The target is a glyoxalase from Actinomycetes.

Target sequence: MTTLFILDVPENKPVAAVAGEDPDVTVDHVGPYFRVVAEGPIVVDRRATGSRHAVWYSSVSGLLDSRITQWDKDALKVEPL

Starting minibinder sequence: QEEIISKKDIVEVLFRLKKKQLYFVFMKFRDAVKKEIKEKGYLSLKAFQELFNKYLSSSAKLILNQ

Backbone model:
């Protein structure tokens, strides 16, 4: 199971929204964070978010039992440990 | 031809990642990033990802305990 947290501020909302477009991904809220959960990998296309460079690389606030396997100009990919 | 994160962007990234409730784990991550830049002269995307996985992969336990 893959879990990541995104701080709910206006500039981060597109990242959470794009992640949630995948029907296998569930997005809910824990305190000030979006909680993004899937049984398998979570993949977010950077260009779909429209996020600028500094927002993109600060968009993940935390992980639970998960590891980032890609975070570059193309995508954020998060997988189970 | 390794992709890097500019020093200007790293300053903003670290500022945006700094949250009061995650302070201790963030400071370890920040110190590791600064050490990498000091030793290598730059921060690659691979190094950033590896440091994030090392220091911030367990930060959600702190979030869930709030």
């Amino acid at each position: 199971m893959t879990t990541l947290f995104i701080l709910d501020v206006p500039e981060n909302k597109p990242v959470a929204a794009v992640a949630g477009e995948d029907p296998d991904v569930t997005v809910d809220h824990v305190g000030p964070y979006f909680r993004v959960v899937a049984e398998g990998p979570i993949v977010v296309d950077r260009r779909a978010t429209g996020s600028r460079h500094a927002v993109w690389y600060s968009s993940v606030s935390g992980l639970l039992d998960s590891r980032i396997t890609q975070w570059d100009k193309d995508a954020l990919k998060v997988e189970p440990l | 031809q390794e992709e890097i994160i500019s020093k200007k962007d790293i300053v903003e990234v670290l500022f945006r990642l700094k949250k009061k409730q995650l302070y201790f784990v963030f400071m370890k991550f920040r110190d590791a990033v600064k050490k990498e830049i000091k030793e290598k002269g730059y921060l690659s995307l691979k190094a950033f990802q590896e440091l994030f996985n090392k220091y911030l992969s367990s930060s959600a336990k702190l979030i869930l305990n709030q």

All structures and effects described here are computed, and none comes from a binding experiment.

The first candidate makes the binder changes p.Val13Ile + p.Leu45Ser. Val13, in the first helix, rests against target Ala54, Tyr57 and Ser58, while Leu45, in the third, meets target Tyr57 and Asp72. The pair is predicted to weaken binding, so the starting design remains the incumbent, the best so far. The binder docks differently, with Ile13 lacking a stable partner and Ser45 against target Leu63. Disturbing two contacts with Tyr57 at once may loosen the original arrangement.

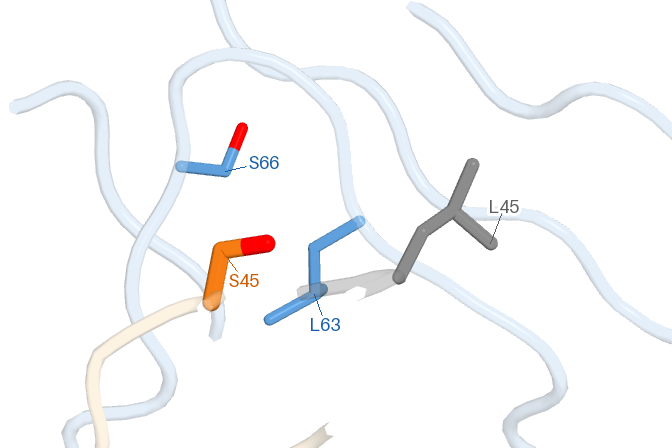
The p.Leu45Ser change near target Leu63 and Ser66, with the old side chain gray, the new one orange and target residues blue. Throughout, dashed lines are the polar contacts of just the one model drawn; the discussion ignores those that don't recur across predictions.

Next, p.Val13Leu alone replaces the valine that touches target Ala54, Tyr57 and Ser58. It is expected to hurt. Leu13 keeps only Tyr57, and binder Phe52 and Ala60 lose target Leu63, although binder Lys20 gains a salt bridge to target Glu11. Leucine branches farther from the backbone than valine and may fit this target helix less snugly.

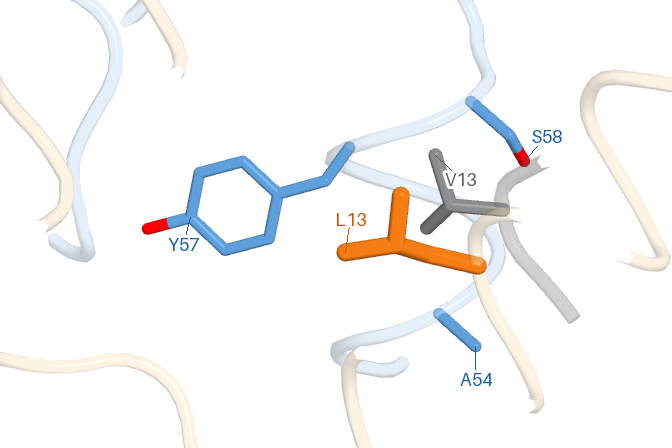
The p.Val13Leu change beside target Ala54, Tyr57 and Ser58.

In p.Asp9His + p.Ser57Leu, both original residues make glancing contacts: Asp9 with target His53 and Ala54, and Ser57 with target Leu63, Leu64 and Ser66. This candidate is predicted to destabilize the complex. The binder shifts, and neither new side chain settles on the target. Added bulk may be responsible, at either site or both.

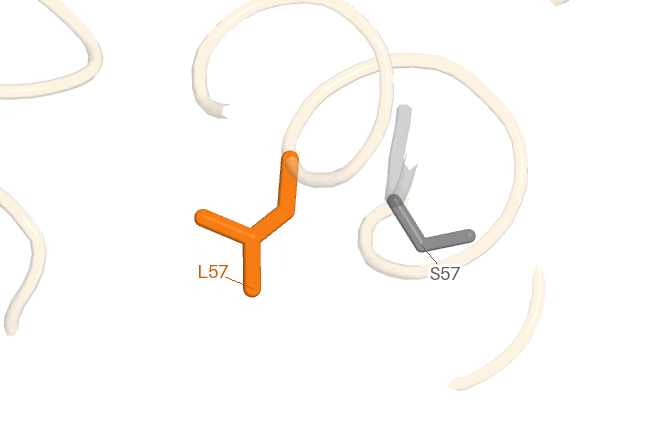
The p.Ser57Leu change, with no target residue near enough to draw.

The change p.Lys20Gln replaces a first-helix lysine that has no lasting contact with the target. It is predicted to strengthen binding. Gln20 lies against target Leu7 and hydrogen-bonds to target Ser61 and the backbone of Ser58, while its own backbone bonds to target Tyr33. A neutral amide can both donate and accept hydrogen bonds, which probably suits this site and outweighs binder Val13 losing Ser58. This candidate becomes the incumbent.

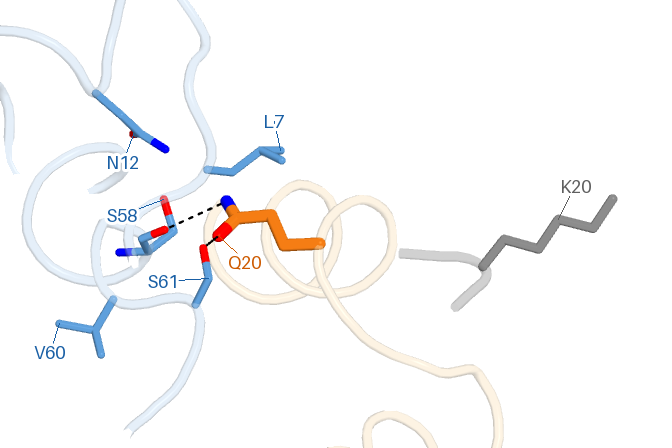
The p.Lys20Gln change among target Leu7, Asn12, Ser58, Val60 and Ser61.

With Gln20 in place, p.Glu3Arg + p.Glu12Ser replaces two acidic residues. Glu3, in the N-terminal loop, grazes target Asp72 and Lys73, while Glu12 forms a salt bridge with target Arg52 and touches Ala54. The combination is predicted to diminish binding sharply. The salt bridge disappears and Arg3 puts a positive charge beside Lys73. Poorer charge matching is the likely cause, despite new contacts from binder Arg16 to target Asn12, Val55 and Ser58.

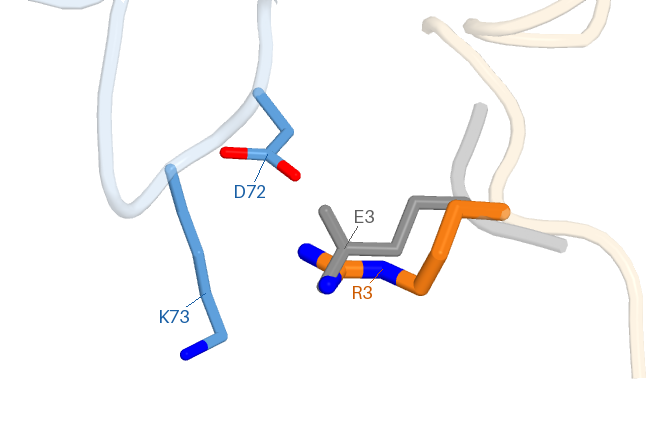
The p.Glu3Arg change beside target Asp72 and Lys73.

The pair p.Val13Ile + p.Leu45Ser returns on the Gln20 incumbent, where Val13 touches target Ala54 and Tyr57, and Leu45 touches target Tyr57 and Asp72. Here it is expected to help, and both changes are carried forward. The new residues keep those partners, and binder Gln1 gains backbone hydrogen bonds to target Asp72 and Lys73. Gln20 may hold the binder in place well enough to accommodate the pair, though neither member can be credited alone. The same changes can have opposite effects in different backgrounds.

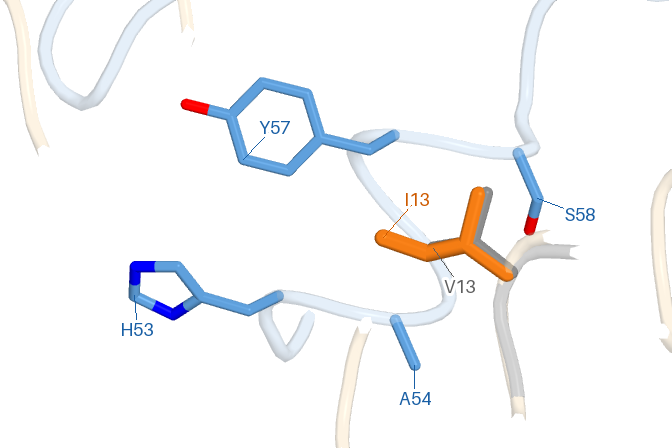
The p.Val13Ile change near target His53, Ala54, Tyr57 and Ser58.

The next candidate, p.Phe52Gln, alters a third-helix residue nestled against target Val60, Ile68 and Trp71. It is predicted to destabilize the complex severely. The binder can no longer be placed reliably, plausibly because a polar amide is a poor substitute for an aromatic ring on this hydrophobic patch.

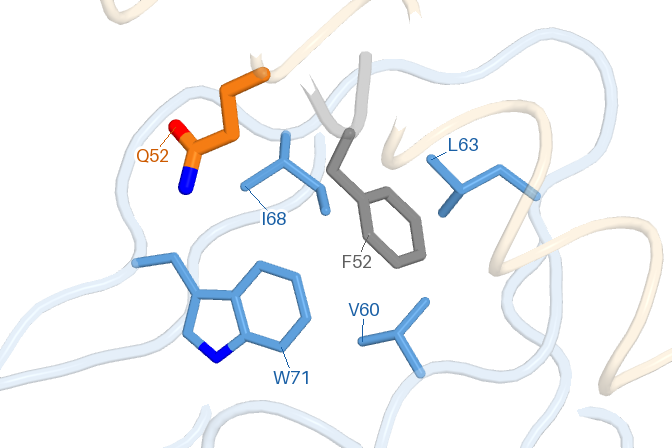
The p.Phe52Gln change overlaid on the incumbent's pose, with target Val60, Leu63, Ile68 and Trp71.

In p.Ile13Ser + p.Phe52Trp, that same phenylalanine changes along with Ile13, which contacts target Ala54 and Tyr57. Together they are predicted to weaken binding greatly. The binder sits differently, with Ser13 disengaged and Trp52 only brushing target Val60. Serine may offer too little nonpolar surface, tryptophan may be too large, or both.

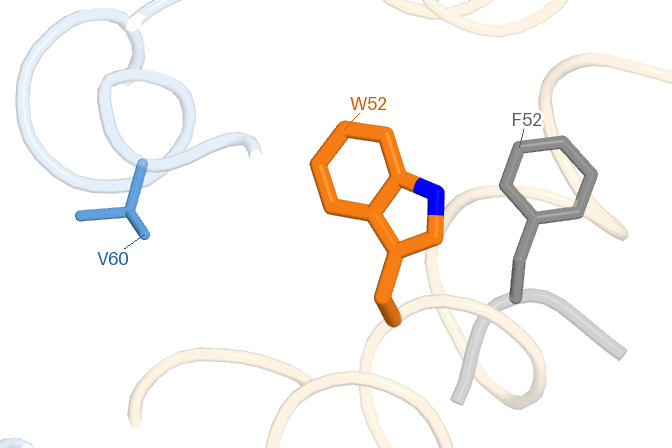
The p.Phe52Trp change near target Val60.

The changes p.Gln49Asn + p.Asn53Val face a target strand. Binder Gln49 hydrogen-bonds to the backbone of target Ile68, Thr69 and Trp71, and binder Asn53 to that of Ile68. The pair is expected to hurt. Of those bonds, the shorter Asn49 keeps only the one to Trp71, and the valine side chain can form none. The strand seems to favor amides that reach its backbone, although binder Gln1 also loses contacts.

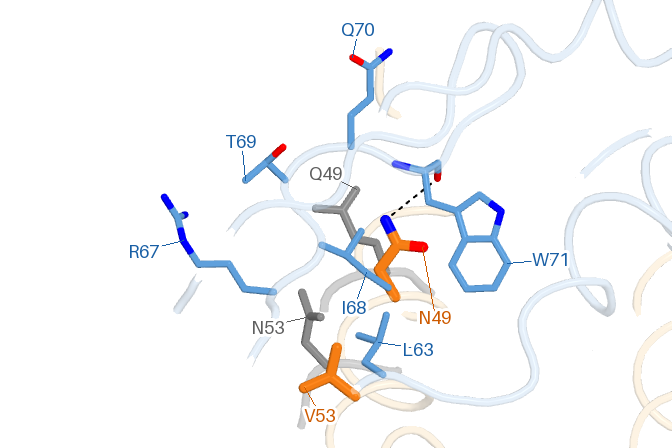
The p.Gln49Asn + p.Asn53Val changes along target Arg67, Ile68, Thr69, Gln70 and Trp71.

Two glutamines become aromatic in p.Gln1Tyr + p.Gln20Trp. Gln1 bonds through its backbone to target Asp72, Lys73 and Asp74, while Gln20 engages target Leu7, Ser58 and Ser61. This is predicted to diminish binding steeply. In the altered docking, Tyr1 skims target Leu64 and Trp20 has no consistent partner. Losing the Gln20 hydrogen bonds could contribute, but this candidate cannot separate the two effects.

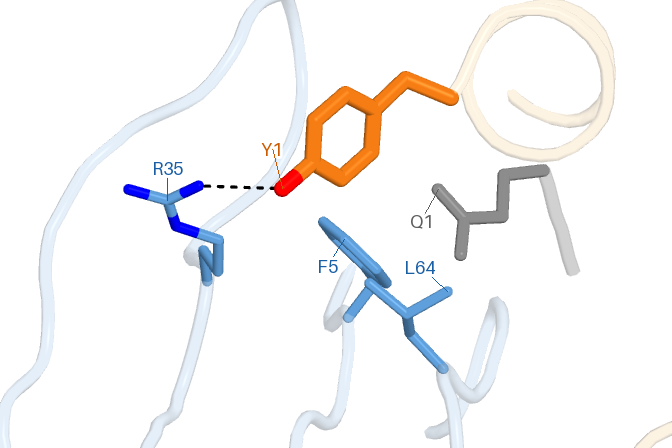
The p.Gln1Tyr change near target Phe5, Arg35 and Leu64.

With p.Asn53Tyr, a ring replaces the amide that bonds to the backbone of target Ile68. The change is predicted to weaken binding. Tyr53 leans on target Leu63 and Arg67, and binder Ser57 gains a backbone bond to Leu63, but the Ile68 bond and several contacts of binder Gln1 vanish. The new packing apparently does not repay those losses.

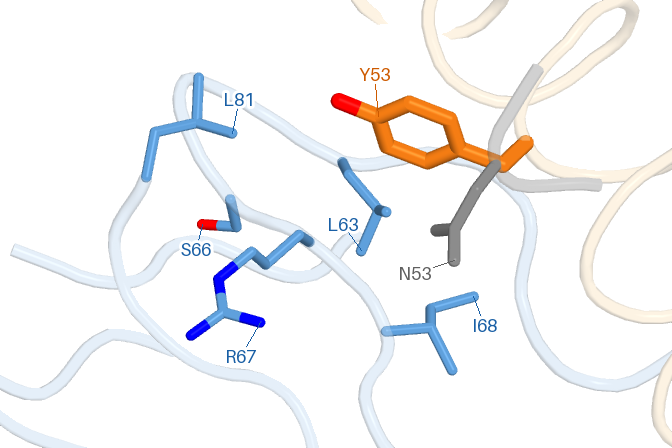
The p.Asn53Tyr change among target Leu63, Ser66, Arg67 and Ile68.

Next comes p.Phe48His + p.Ile63Leu, both in the third helix. Phe48 lies against target Tyr57 and Trp71, and Ile63 against target Tyr33. The candidate is expected to hurt badly. The binder repositions: His48 bonds to the backbone of target Val60 and keeps Trp71 but loses Tyr57, while the new leucine finds no steady partner. A smaller, more polar ring may suit the aromatic pair poorly, though the leucine could share the blame.

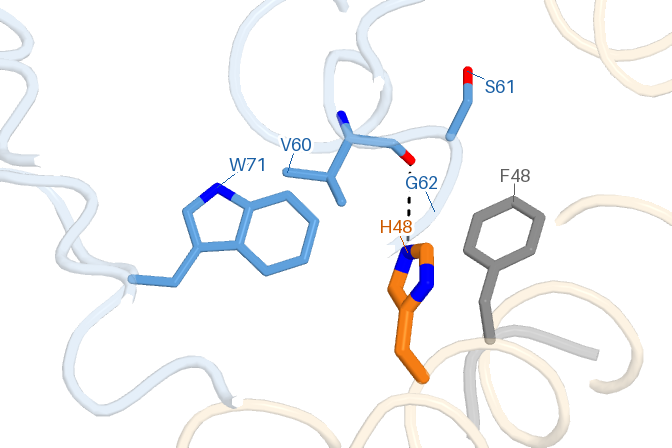
The p.Phe48His change near target Val60, Ser61, Gly62 and Trp71.

Now p.Gln1Tyr is tried alone, at the residue that lies along the target's Asp72 to Asp74 loop. It is predicted to destabilize the complex greatly, and no dependable binding arrangement emerges. Although Gln1 makes its hydrogen bonds through the backbone, its side chain seems to matter, perhaps because a bulky ring cannot sit against target Lys73 in the same way.

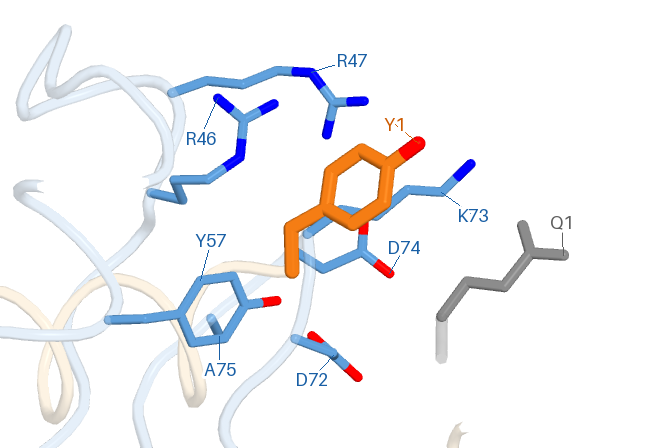
The p.Gln1Tyr change overlaid on the incumbent's pose, near target Tyr57, Asp72, Lys73 and Asp74.

The change p.Ser57Arg replaces the serine in light contact with target Leu63, Leu64 and Ser66. It is predicted to weaken binding markedly. The binder moves, leaving Arg57 without a regular partner. A long, charged side chain may be hard to accommodate beside these target leucines.

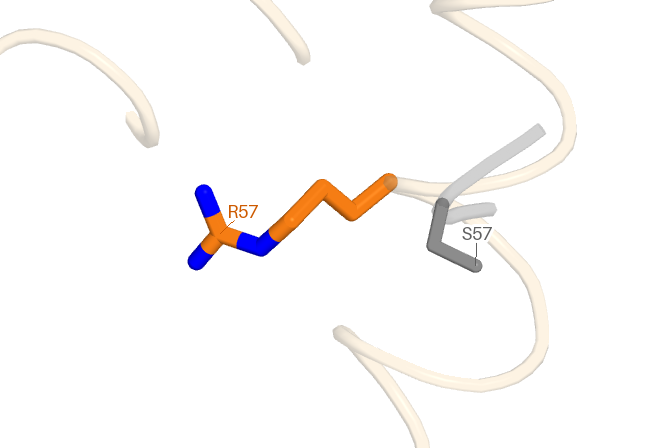
The p.Ser57Arg change, with no target residue within drawing range.

In p.Phe52Ile, a branched aliphatic side chain replaces the ring touching target Val60, Ile68 and Trp71. This is predicted to diminish binding. Ile52 retains Ile68 and Trp71 but loses Val60. The penalty is milder than with glutamine, suggesting that hydrophobicity does part of the job and phenylalanine's shape and reach do the rest.

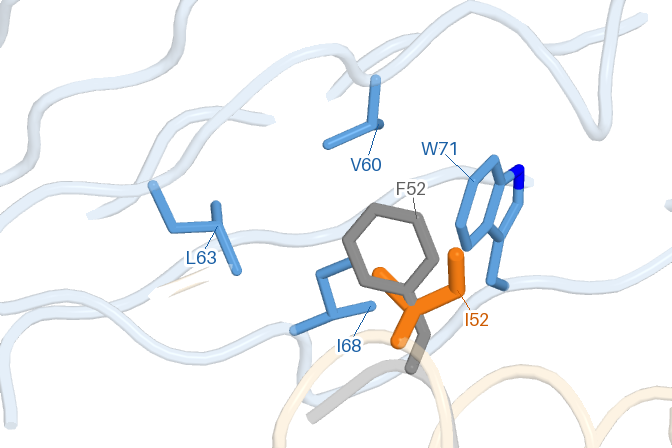
The p.Phe52Ile change among target Val60, Leu63, Ile68 and Trp71.

The candidate p.Ile5Val + p.Phe52Ile repeats that change and also shortens Ile5, a loop residue resting on target Tyr57. It is expected to hurt severely. Ile52 has the same partners as before, but Val5 loses Tyr57 and binder Gln1 loses its bonds to target Asp72 and Lys73. Since this fares worse than p.Phe52Ile alone, Ile5 probably helps seat the binder's N-terminal loop.

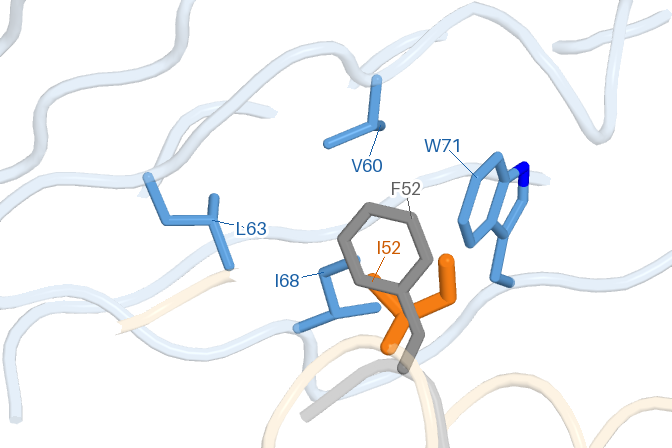
The p.Phe52Ile change in the paired candidate, with target Val60, Leu63, Ile68 and Trp71.

With p.Asp9Ile, a hydrophobic residue replaces the first-helix aspartate that grazes target His53 and Ala54. The change is predicted to destabilize the complex substantially. The binder adopts another placement, in which Ile9 makes no lasting contact. The aspartate's faint contacts do not explain so large an effect.

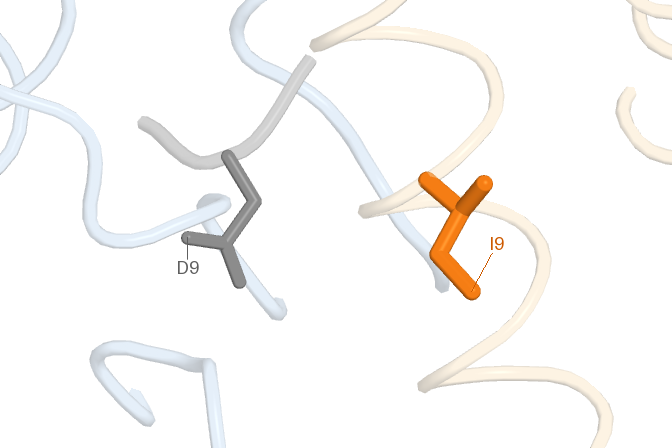
The p.Asp9Ile change, with no target residue close enough to show.

The change p.Leu62Tyr alters a third-helix leucine that has no steady partner on the target. It is predicted to boost binding, and the candidate becomes the incumbent. Tyr62 has no steady partner either, so the contacts leave the gain unexplained.

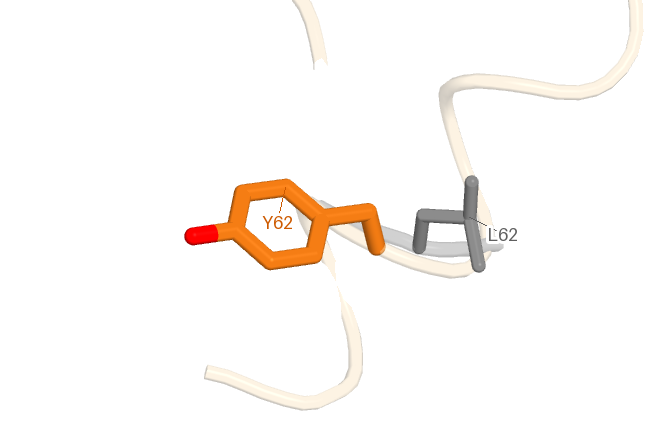
The p.Leu62Tyr change, with no target residue near enough to appear.

On the Tyr62 incumbent, p.Phe52Gln again replaces the ring against target Val60, Ile68 and Trp71. It is predicted to weaken binding drastically, and once more the binder has no reliable placement. Whatever Tyr62 contributes, it apparently cannot make up for a polar residue on this patch.

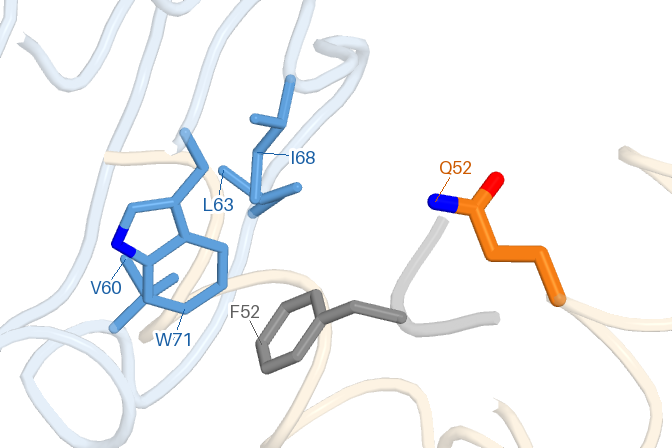
The p.Phe52Gln change overlaid on the Tyr62 incumbent's pose, with target Val60, Leu63, Ile68 and Trp71.

The best design overall carries p.Val13Ile + p.Lys20Gln + p.Leu45Ser + p.Leu62Tyr. This set is predicted to strengthen binding greatly over the starting design, and its interface is modelled with confidence.

Final sequence: QEEIISKKDIVEILFRLKKQQLYFVFMKFRDAVKKEIKEKGYLSSKAFQELFNKYLSSSAKYILNQ

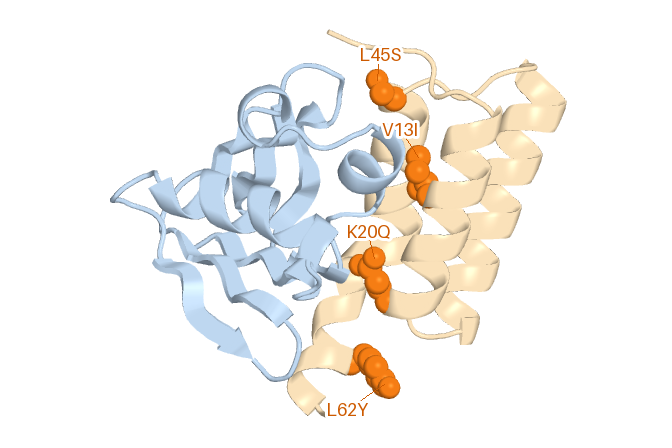
The whole final complex, with the target pale blue, the binder pale orange and the changed side chains as orange spheres.

For this target, the predictions favor a hydrophobic center on the binder's third helix: Phe52 against target Val60, Ile68 and Trp71, and Phe48 against target Tyr57 and Trp71. The evidence is clearest at position 52, where isoleucine is disfavored and glutamine much more so. Binder Ile5 and Ile13 add branched nonpolar contacts around target Tyr57, while binder Ala60, Ile63 and Leu64 cover target Phe5.

Around that center, the predictions favor amides that reach the target's backbone: Gln20 at target Ser58, with a further bond to Ser61, and Gln49 and Asn53 along the target strand from Ile68 to Trp71. They also favor keeping Gln1 beside target Lys73 and, on the evidence of a paired change, acidic Glu3 and Glu12 near target Lys73 and Arg52. The binder's Ile13 and Ser45 pair is favored only once Gln20 is present, and Tyr62 is favored for no visible reason. On the binder, the predictions argue against polar replacements in the hydrophobic center, a shorter side chain at position 5, tyrosine at position 1, and larger residues in place of Asp9 or Ser57, however lightly those two seem to touch the target.